# Designing a minibinder against an AbiEii/AbiGii toxin family protein

The target was a bacterial nucleotidyl transferase of the AbiEii/AbiGii toxin family.

Target sequence: MKHKFSFDIRHIIVPSLIMQHKDIIILYKEIIKSLKGEWLLVGGALLHVLEISDRITLDIDLVPLEEITNKDQLQIMEIAEKNNFPPETINFAAEYFVKKQKNWRKELVILFENKNLKLYRPSKKLFRQLKEQRGTETDLIDIEMFEEKLRTDRV

Starting binder sequence: MKLLFKSDEDAFAYILEQFQEAFEEVSEEEGKNPLNIESLQKVLKKVADRMKGKMSEEKLEKYLRFIATEAFRFFFGMSAEEIEEFAKKLQ

In silico complex, binder last:
Amino acid sequence: MKHKFSFDIRHIIVPSLIMQHKDIIILYKEIIKSLKGEWLLVGGALLHVLEISDRITLDIDLVPLEEITNKDQLQIMEIAEKNNFPPETINFAAEYFVKKQKNWRKELVILFENKNLKLYRPSKKLFRQLKEQRGTETDLIDIEMFEEKLRTDRV
Amino acid sequence: MKLLFKSDEDAFAYILEQFQEAFEEVSEEEGKNPLNIESLQKVLKKVADRMKGKMSEEKLEKYLRFIATEAFRFFFGMSAEEIEEFAKKLQ
């Protein structure tokens, strides 16, 4: 059988794999082990890292605090591929939406830090702003769960 | 086939340039930004045809999957979950 190169956007943009909670944690550990610089984690993967939700999540959304390079994009693709996930599993699609929020840089909270990496999460305010842009039922539920977690976990 | 790129970074930069060029070409042909599934498929097909023989099919597919996902999310503002549900409705 001859292999034919064929592209259908529905085939490309639909993830072929559903990530379990453990898969997200494995990829998170690879990210904090390998990635350098300052980055912001958002979206459903953040909820899994914070142990807030076990809702199905199809990707991991990272936002670079500095200008993204081609090397950064290749590194992210390789982390996903190394762990047998599609190359687009970890992506930067949220960057546009986050960076258009006024004063977004003032609304970052340290999630994880070592000598090579500062990884942030959004504050309560920024998280709500991002979810309310679409305002779906799922987005509103995510807001409630995130805010409840932050209220109960503060010490 | 002769290797045309010294590194993965050079290859990825090149295909990004081809994607941007194809995006502009389709935009001119249609008189509007190609911000719909049919038009984006045309963009991706143009890139795939142009890249034929310039890199392995495996690498080309990998890079195009990544680029298409970023473009689709960037221009349509959809999460991965929304894209999957959208694709299911098209079937």

All structures and binding outcomes here were predicted by computation, not measured in an experiment.

## Binder helices 2 to 4 and the target's N-terminal stretch

Trial 1 made E61D+E84D in the starting binder. E61, on helix 3, lay against target F5, while E84, on helix 4, grazed target P15 and L58. Predicted affinity stayed about level, so the starting design was kept. D61 only brushed target F7, and D84 met target L58 and hydrogen-bonded to the backbone of target S16. Both mutations preserved the charge, which may explain the tolerance.

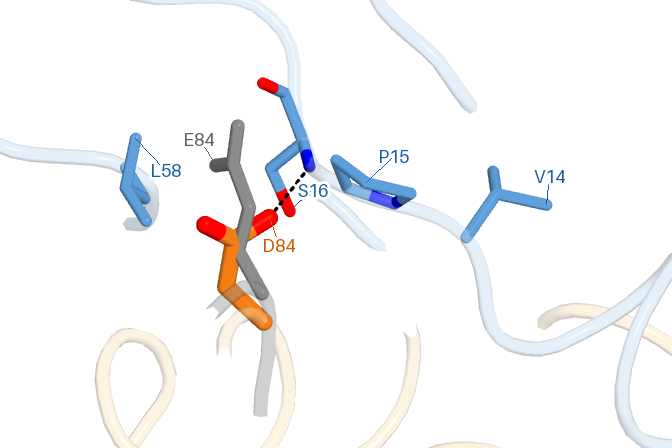
E84D is shown near target P15, S16 and L58, with the old side chain gray, the new one orange and target residues blue. Throughout, dashed lines are the polar contacts of just the one model drawn; the discussion ignores those that don't recur across predictions.

Trial 2 tested Q41S+F72V, where binder Q41 had rested on target I9 and binder F72 on target I13. The variant was about as likely to bind, by the model, and was not adopted. S41 still touched target I9 and hydrogen-bonded to its backbone, while V72 reached both isoleucines. The smaller side chains apparently covered this hydrophobic patch about as well.

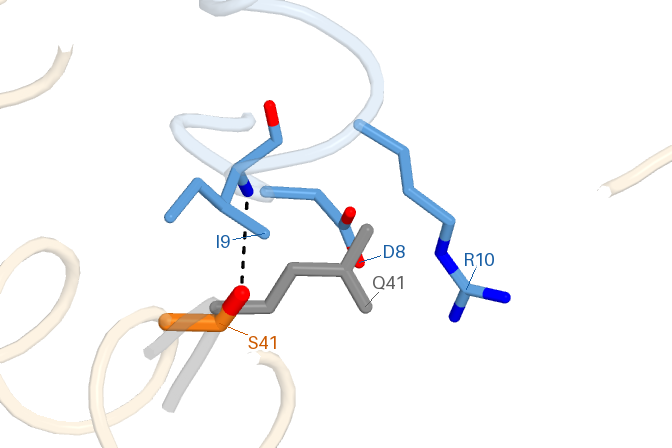
Q41S is shown beside target D8, I9 and R10.

Trial 3 introduced L60M+R65M. Binder L60 had touched target F5, and binder R65 had lain against target I12, P87 and E88, forming a salt bridge with the glutamate. The result was a predicted loss, and the pair was dropped. The binder could no longer be placed reliably. Methionine cannot form a salt bridge, a plausible cause, although L60M may have contributed.

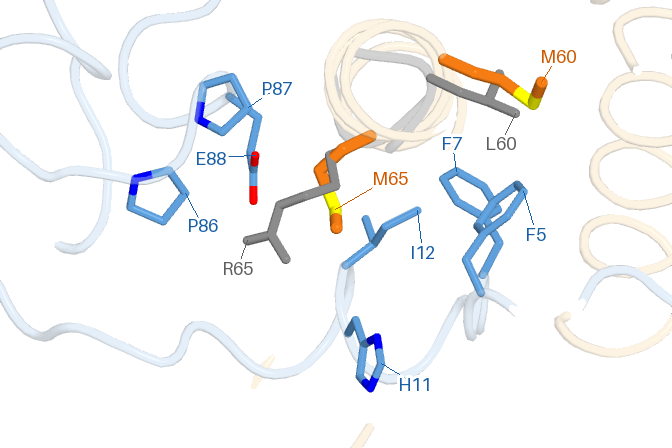
L60M+R65M is shown with target F5, I12, P87 and E88.

Trial 4 made Q41V alone, changing the binder glutamine that lay on target I9. Predicted affinity increased, making this the best design so far. V41 kept the same partner, and a nonpolar side chain probably suited isoleucine better than an amide did. Nearby, binder E61 gained a hydrogen bond to target H11 and contact with target I12, while binder L64 shifted from target F7 to I12.

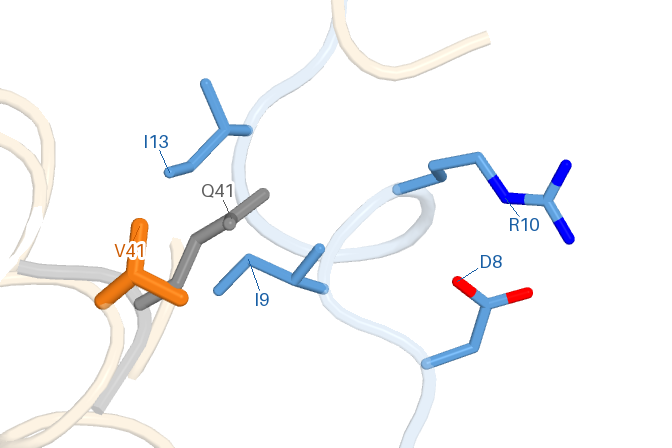
Q41V is shown among target D8, I9, R10 and I13.

## Binder helix 1 and the target helix around L74

Trial 5 applied E9D+F12T. Binder E9 had contacted target K71 and L74, and the ring of binder F12 had spanned target N70, Q73, L74 and M77. The variant was far inferior by the score and was discarded. No dependable complex emerged. Threonine was probably too small to replace the ring, though the shortening at position 9 was not tested separately.

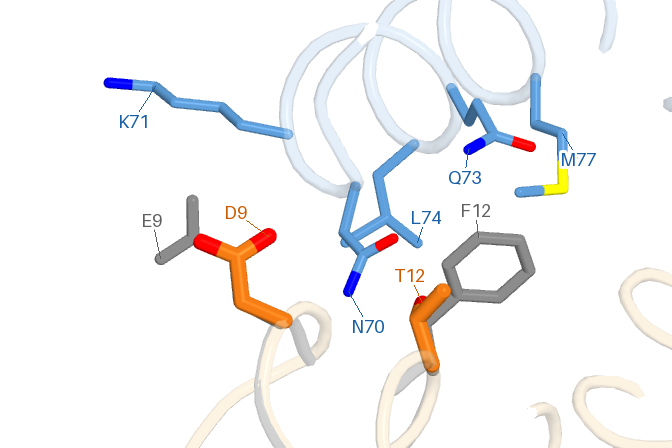
E9D+F12T is laid onto the earlier design's pose beside target N70, K71, Q73, L74 and M77.

Trial 6, F12Y+E58K, changed the same ring along with binder E58, which had no lasting contact with the target. This was predicted to boost binding, and both mutations were carried forward. Y12 preserved the ring's contacts and added a hydrogen bond to target Q73, whereas K58 found no regular partner. The tyrosine hydroxyl offered the likelier explanation, but a longer-range charge effect from K58 could not be excluded.

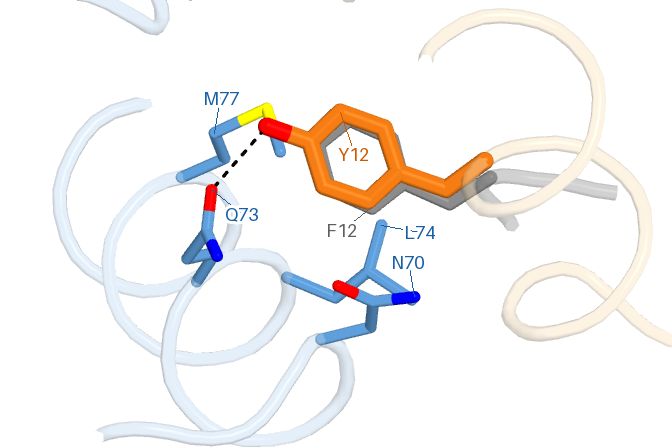
F12Y is shown against target N70, Q73, L74 and M77.

## Around target F7, I9 and I12

Trial 7 made K45E+A48G on binder helix 2, where K45 had touched target I9 and A48 had touched target F7. A predicted gain followed, and both mutations joined the best design so far. E45 lay against target F7 as well as I9, while G48 only skimmed F7. Removing the methyl group may have made room for the glutamate, but neither mutation could be credited alone.

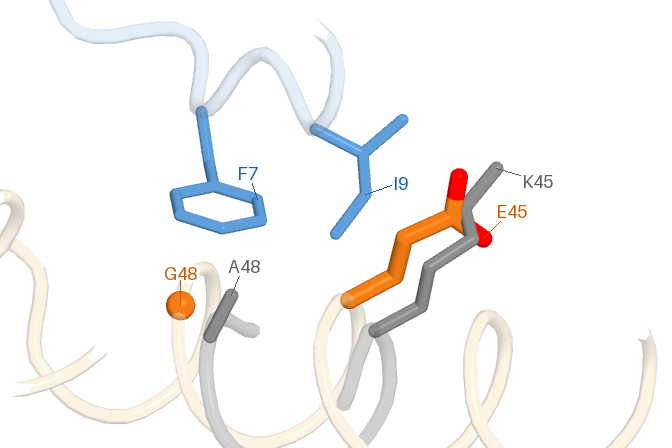
K45E+A48G is shown with target F7 and I9.

Trial 8 tested V41T+E45H at two binder residues that shared target I9, with E45 also reaching target F7. The variant was less likely to bind, by the model, and was set aside. T41 stayed on target I9, and H45 touched target F7, D8 and I9, hydrogen-bonding to the backbone of F7 and I9. Placing a hydroxyl against isoleucine may have cost more than those bonds returned, though the histidine could also have been responsible.

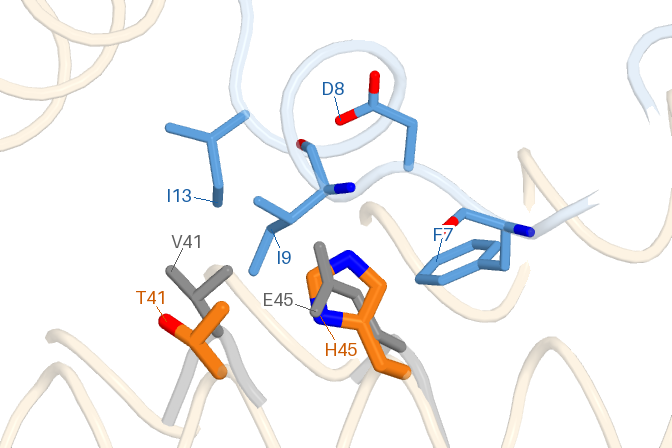
V41T+E45H is shown near target F7, D8, I9 and I13.

Trial 9 introduced D8L+E61L. Binder D8 had only grazed target L74, while binder E61 had contacted target H11 and I12 and hydrogen-bonded to the histidine. Predicted affinity decreased, so both acidic residues stayed. L8 remained at the fringe, and L61 met target F7 and H11 without a hydrogen bond. Since aspartate had been tolerated in trial 1, position 61 may have preferred an acidic group.

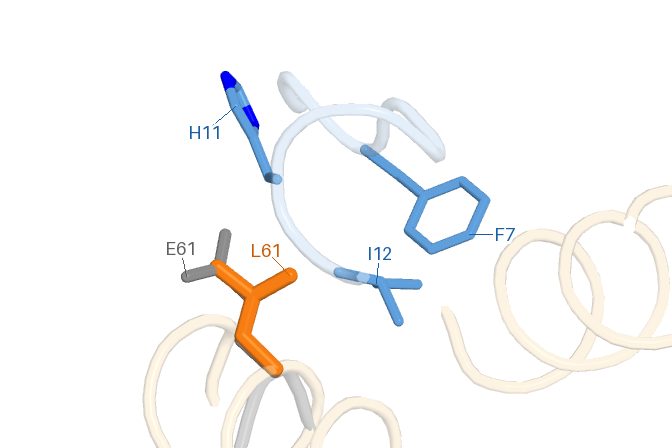
E61L is shown beside target F7, H11 and I12.

Trial 10 applied L64F+A87Y. Binder L64 had by now settled against target F7 and I12, and binder A87 against target I13, V14 and P15. The pair was predicted to diminish binding and was not kept. F64 retained its partners, but Y87 lost those of the alanine and merely brushed target I9 and R10. Binder E61 also lost its bond to target H11. The extra bulk of either ring may have displaced this stretch of the target.

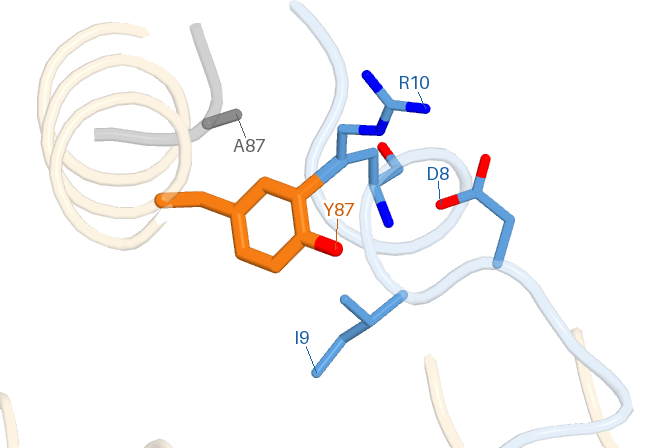
A87Y is shown near target D8, I9 and R10, with the old binder laid onto the new pose.

Trial 11, V41Q, returned the binder valine on target I9 to glutamine. This was inferior by the score, and valine remained. Q41 hydrogen-bonded to the backbone of target F7 and I9, but binder E45 lost target I9 and binder E61 lost target H11 and I12. Together with trial 4, this single mutation suggested that a nonpolar fit mattered more here than added hydrogen bonds.

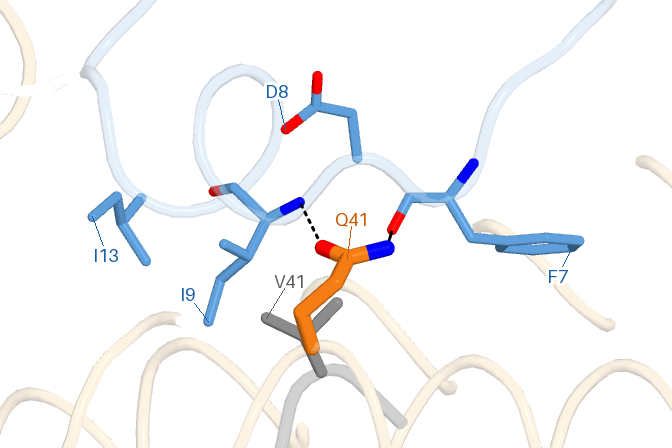
V41Q is shown with target F7, D8, I9 and I13.

## Binder helix 3 and its neighbors

Trial 12 made E45K+E70P. Binder E45 had touched target F7 and I9, while binder E70 had rested on target F92 and hydrogen-bonded to its backbone. Predicted binding hardly changed, and neither mutation was retained. K45 kept only target I9, P70 met target E88 and N91, and binder F74 picked up target A93 and F97. The new contacts may have offset those lost.

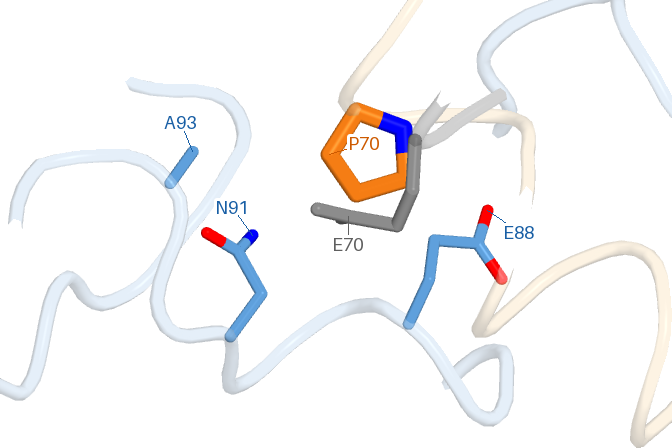
E70P is shown near target E88, N91 and A93, with the old binder laid onto the new pose.

Trial 13 tested Y63H+R73E. Binder Y63 had covered target L74 and M77. Binder R73 had formed salt bridges with target D59 and D61, hydrogen-bonded to target N91 and touched target A93. The predicted loss was large, and the variant was rejected. Its position on the target was uncertain. Glutamate would be expected to repel the aspartates, and histidine may have covered the hydrophobic patch poorly.

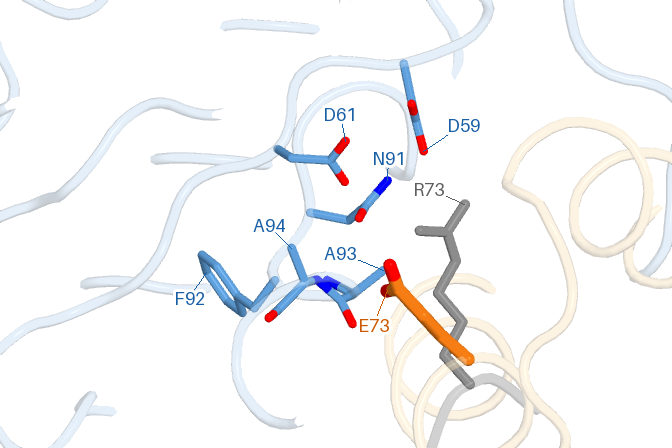
R73E is laid onto the earlier design's pose beside target D59, D61, N91 and A93.

Trial 14, R73K+A87G, changed that arginine along with the binder alanine facing target I13, V14 and P15. The variant was about equal by the score, leaving the best design so far unchanged. K73 kept the salt bridges and the hydrogen bond, suggesting that either positive side chain could serve. G87 barely reached target I13, apparently at little cost.

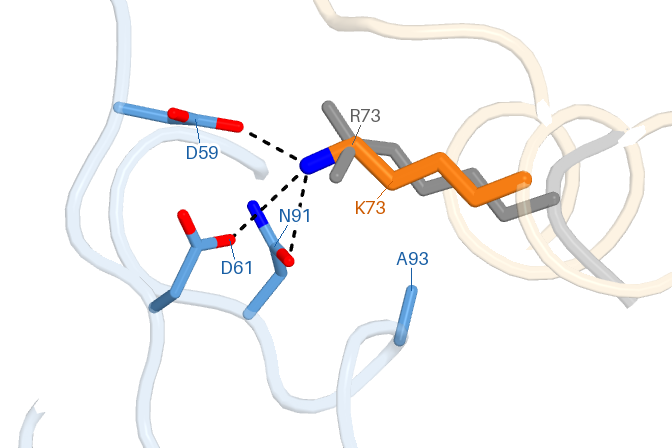
R73K is shown with target D59, D61, N91 and A93.

Trial 15 introduced L64F+F72I, where binder L64 had contacted target F7 and I12, and binder F72 target I13. Predicted affinity fell, and the pair was dropped. I72 held its partner, but F64 had no persistent contact, and binder E61 again lost its bond to target H11. Both variants carrying L64F had fared worse, while valine had been tolerated at 72, so suspicion fell mainly on the ring at 64.

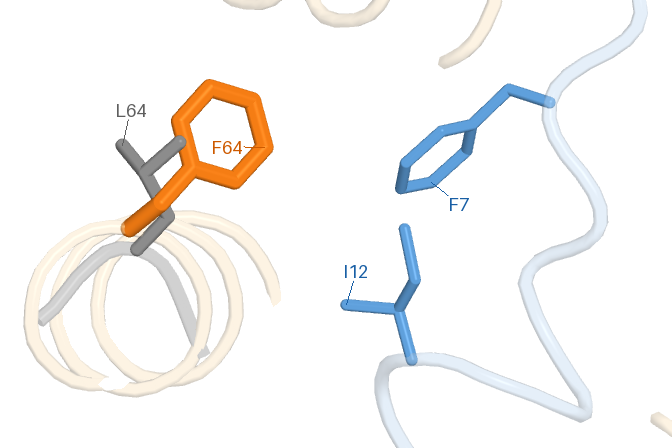
L64F is shown beside target F7 and I12.

## Around target Q73, I9 and D59

Trial 16 applied Y12K+L44K. Binder Y12 had spanned target N70, Q73, L74 and M77, with a hydrogen bond to Q73, and binder L44 had leaned on target I9. By the model, the variant was far less likely to bind, and it was discarded. No trustworthy bound arrangement was found. Both mutations put charge at largely hydrophobic contacts, where it is costly to bury, so either could have caused the loss.

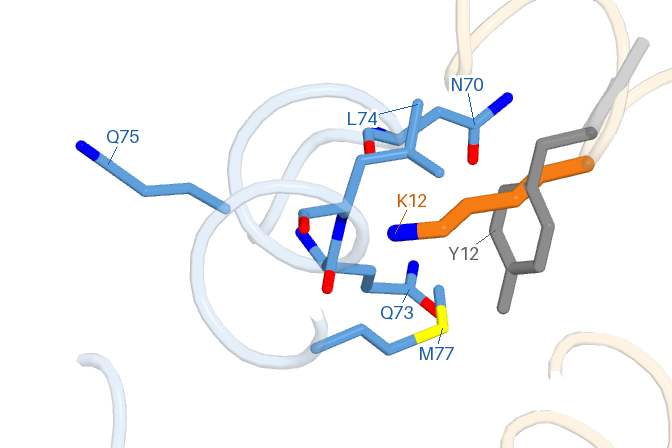
Y12K is laid onto the earlier design's pose against target N70, Q73, L74 and M77.

Trial 17 made T69R+E70I. Binder T69 had touched target E88, and binder E70 had contacted target F92 and hydrogen-bonded to its backbone. Predicted affinity increased, and both mutations were kept. R69 formed a salt bridge with target D59, hydrogen-bonded to target S16 and lay along target E88 and N91. I70 covered target F92 and A93. Binder R73 gave up its salt bridges and its bond to target N91, and gained contact with target A94. R69 seemed to take over the charge pairing while I70 supplied a nonpolar surface, though their contributions were not separated.

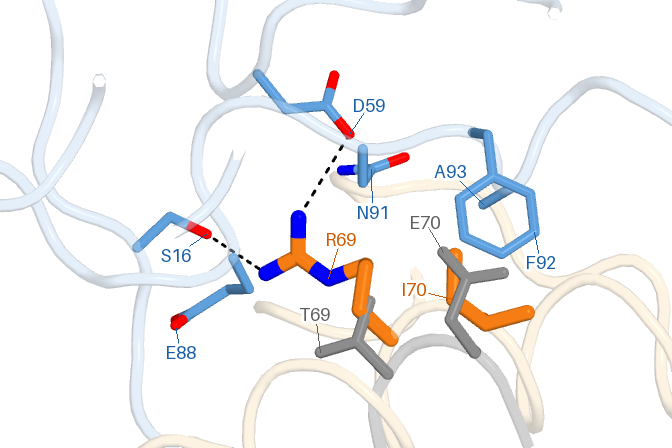
T69R+E70I is shown among target S16, D59, E88, N91, F92 and A93.

## The whole interface

The best design overall came from trial 17 and carried F12Y+Q41V+K45E+A48G+E58K+T69R+E70I. It was far superior to the start by the score, and its interface was predicted with confidence.

Final binder sequence: MKLLFKSDEDAYAYILEQFQEAFEEVSEEEGKNPLNIESLVKVLEKVGDRMKGKMSEKKLEKYLRFIARIAFRFFFGMSAEEIEEFAKKLQ

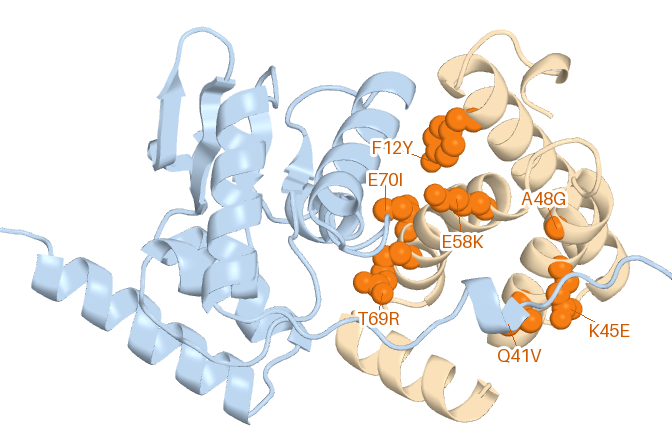
The final complex is shown with the target pale blue, the binder pale orange and the side chains that differ from the start as orange spheres.

Against the target helix bearing L74 and M77, the predictions favored aromatic rings at binder positions 12 and 63, with tyrosine at 12 also bonding to target Q73. Along target F7 to I13, they favored nonpolar binder residues, namely valine at 41 and leucine at 44 and 64, alongside an acidic residue at 61. A small residue suited binder position 87, and 72 tolerated either phenylalanine or valine. Near target E88 and D59, they favored arginine at binder positions 65 and 69 and a positive residue at 73, with binder F66 and I70 covering target F92.

The predictions disfavored losing the ring at binder position 12, putting charge on hydrophobic contacts, adding bulk at 64 or 87, and removing or reversing the positive charges facing the target's acidic residues. Extra hydrogen bonds did not by themselves ensure a predicted gain. Only the preference for valine over glutamine at 41 was tested in isolation, so the other lessons rest on paired mutations and modelled contacts.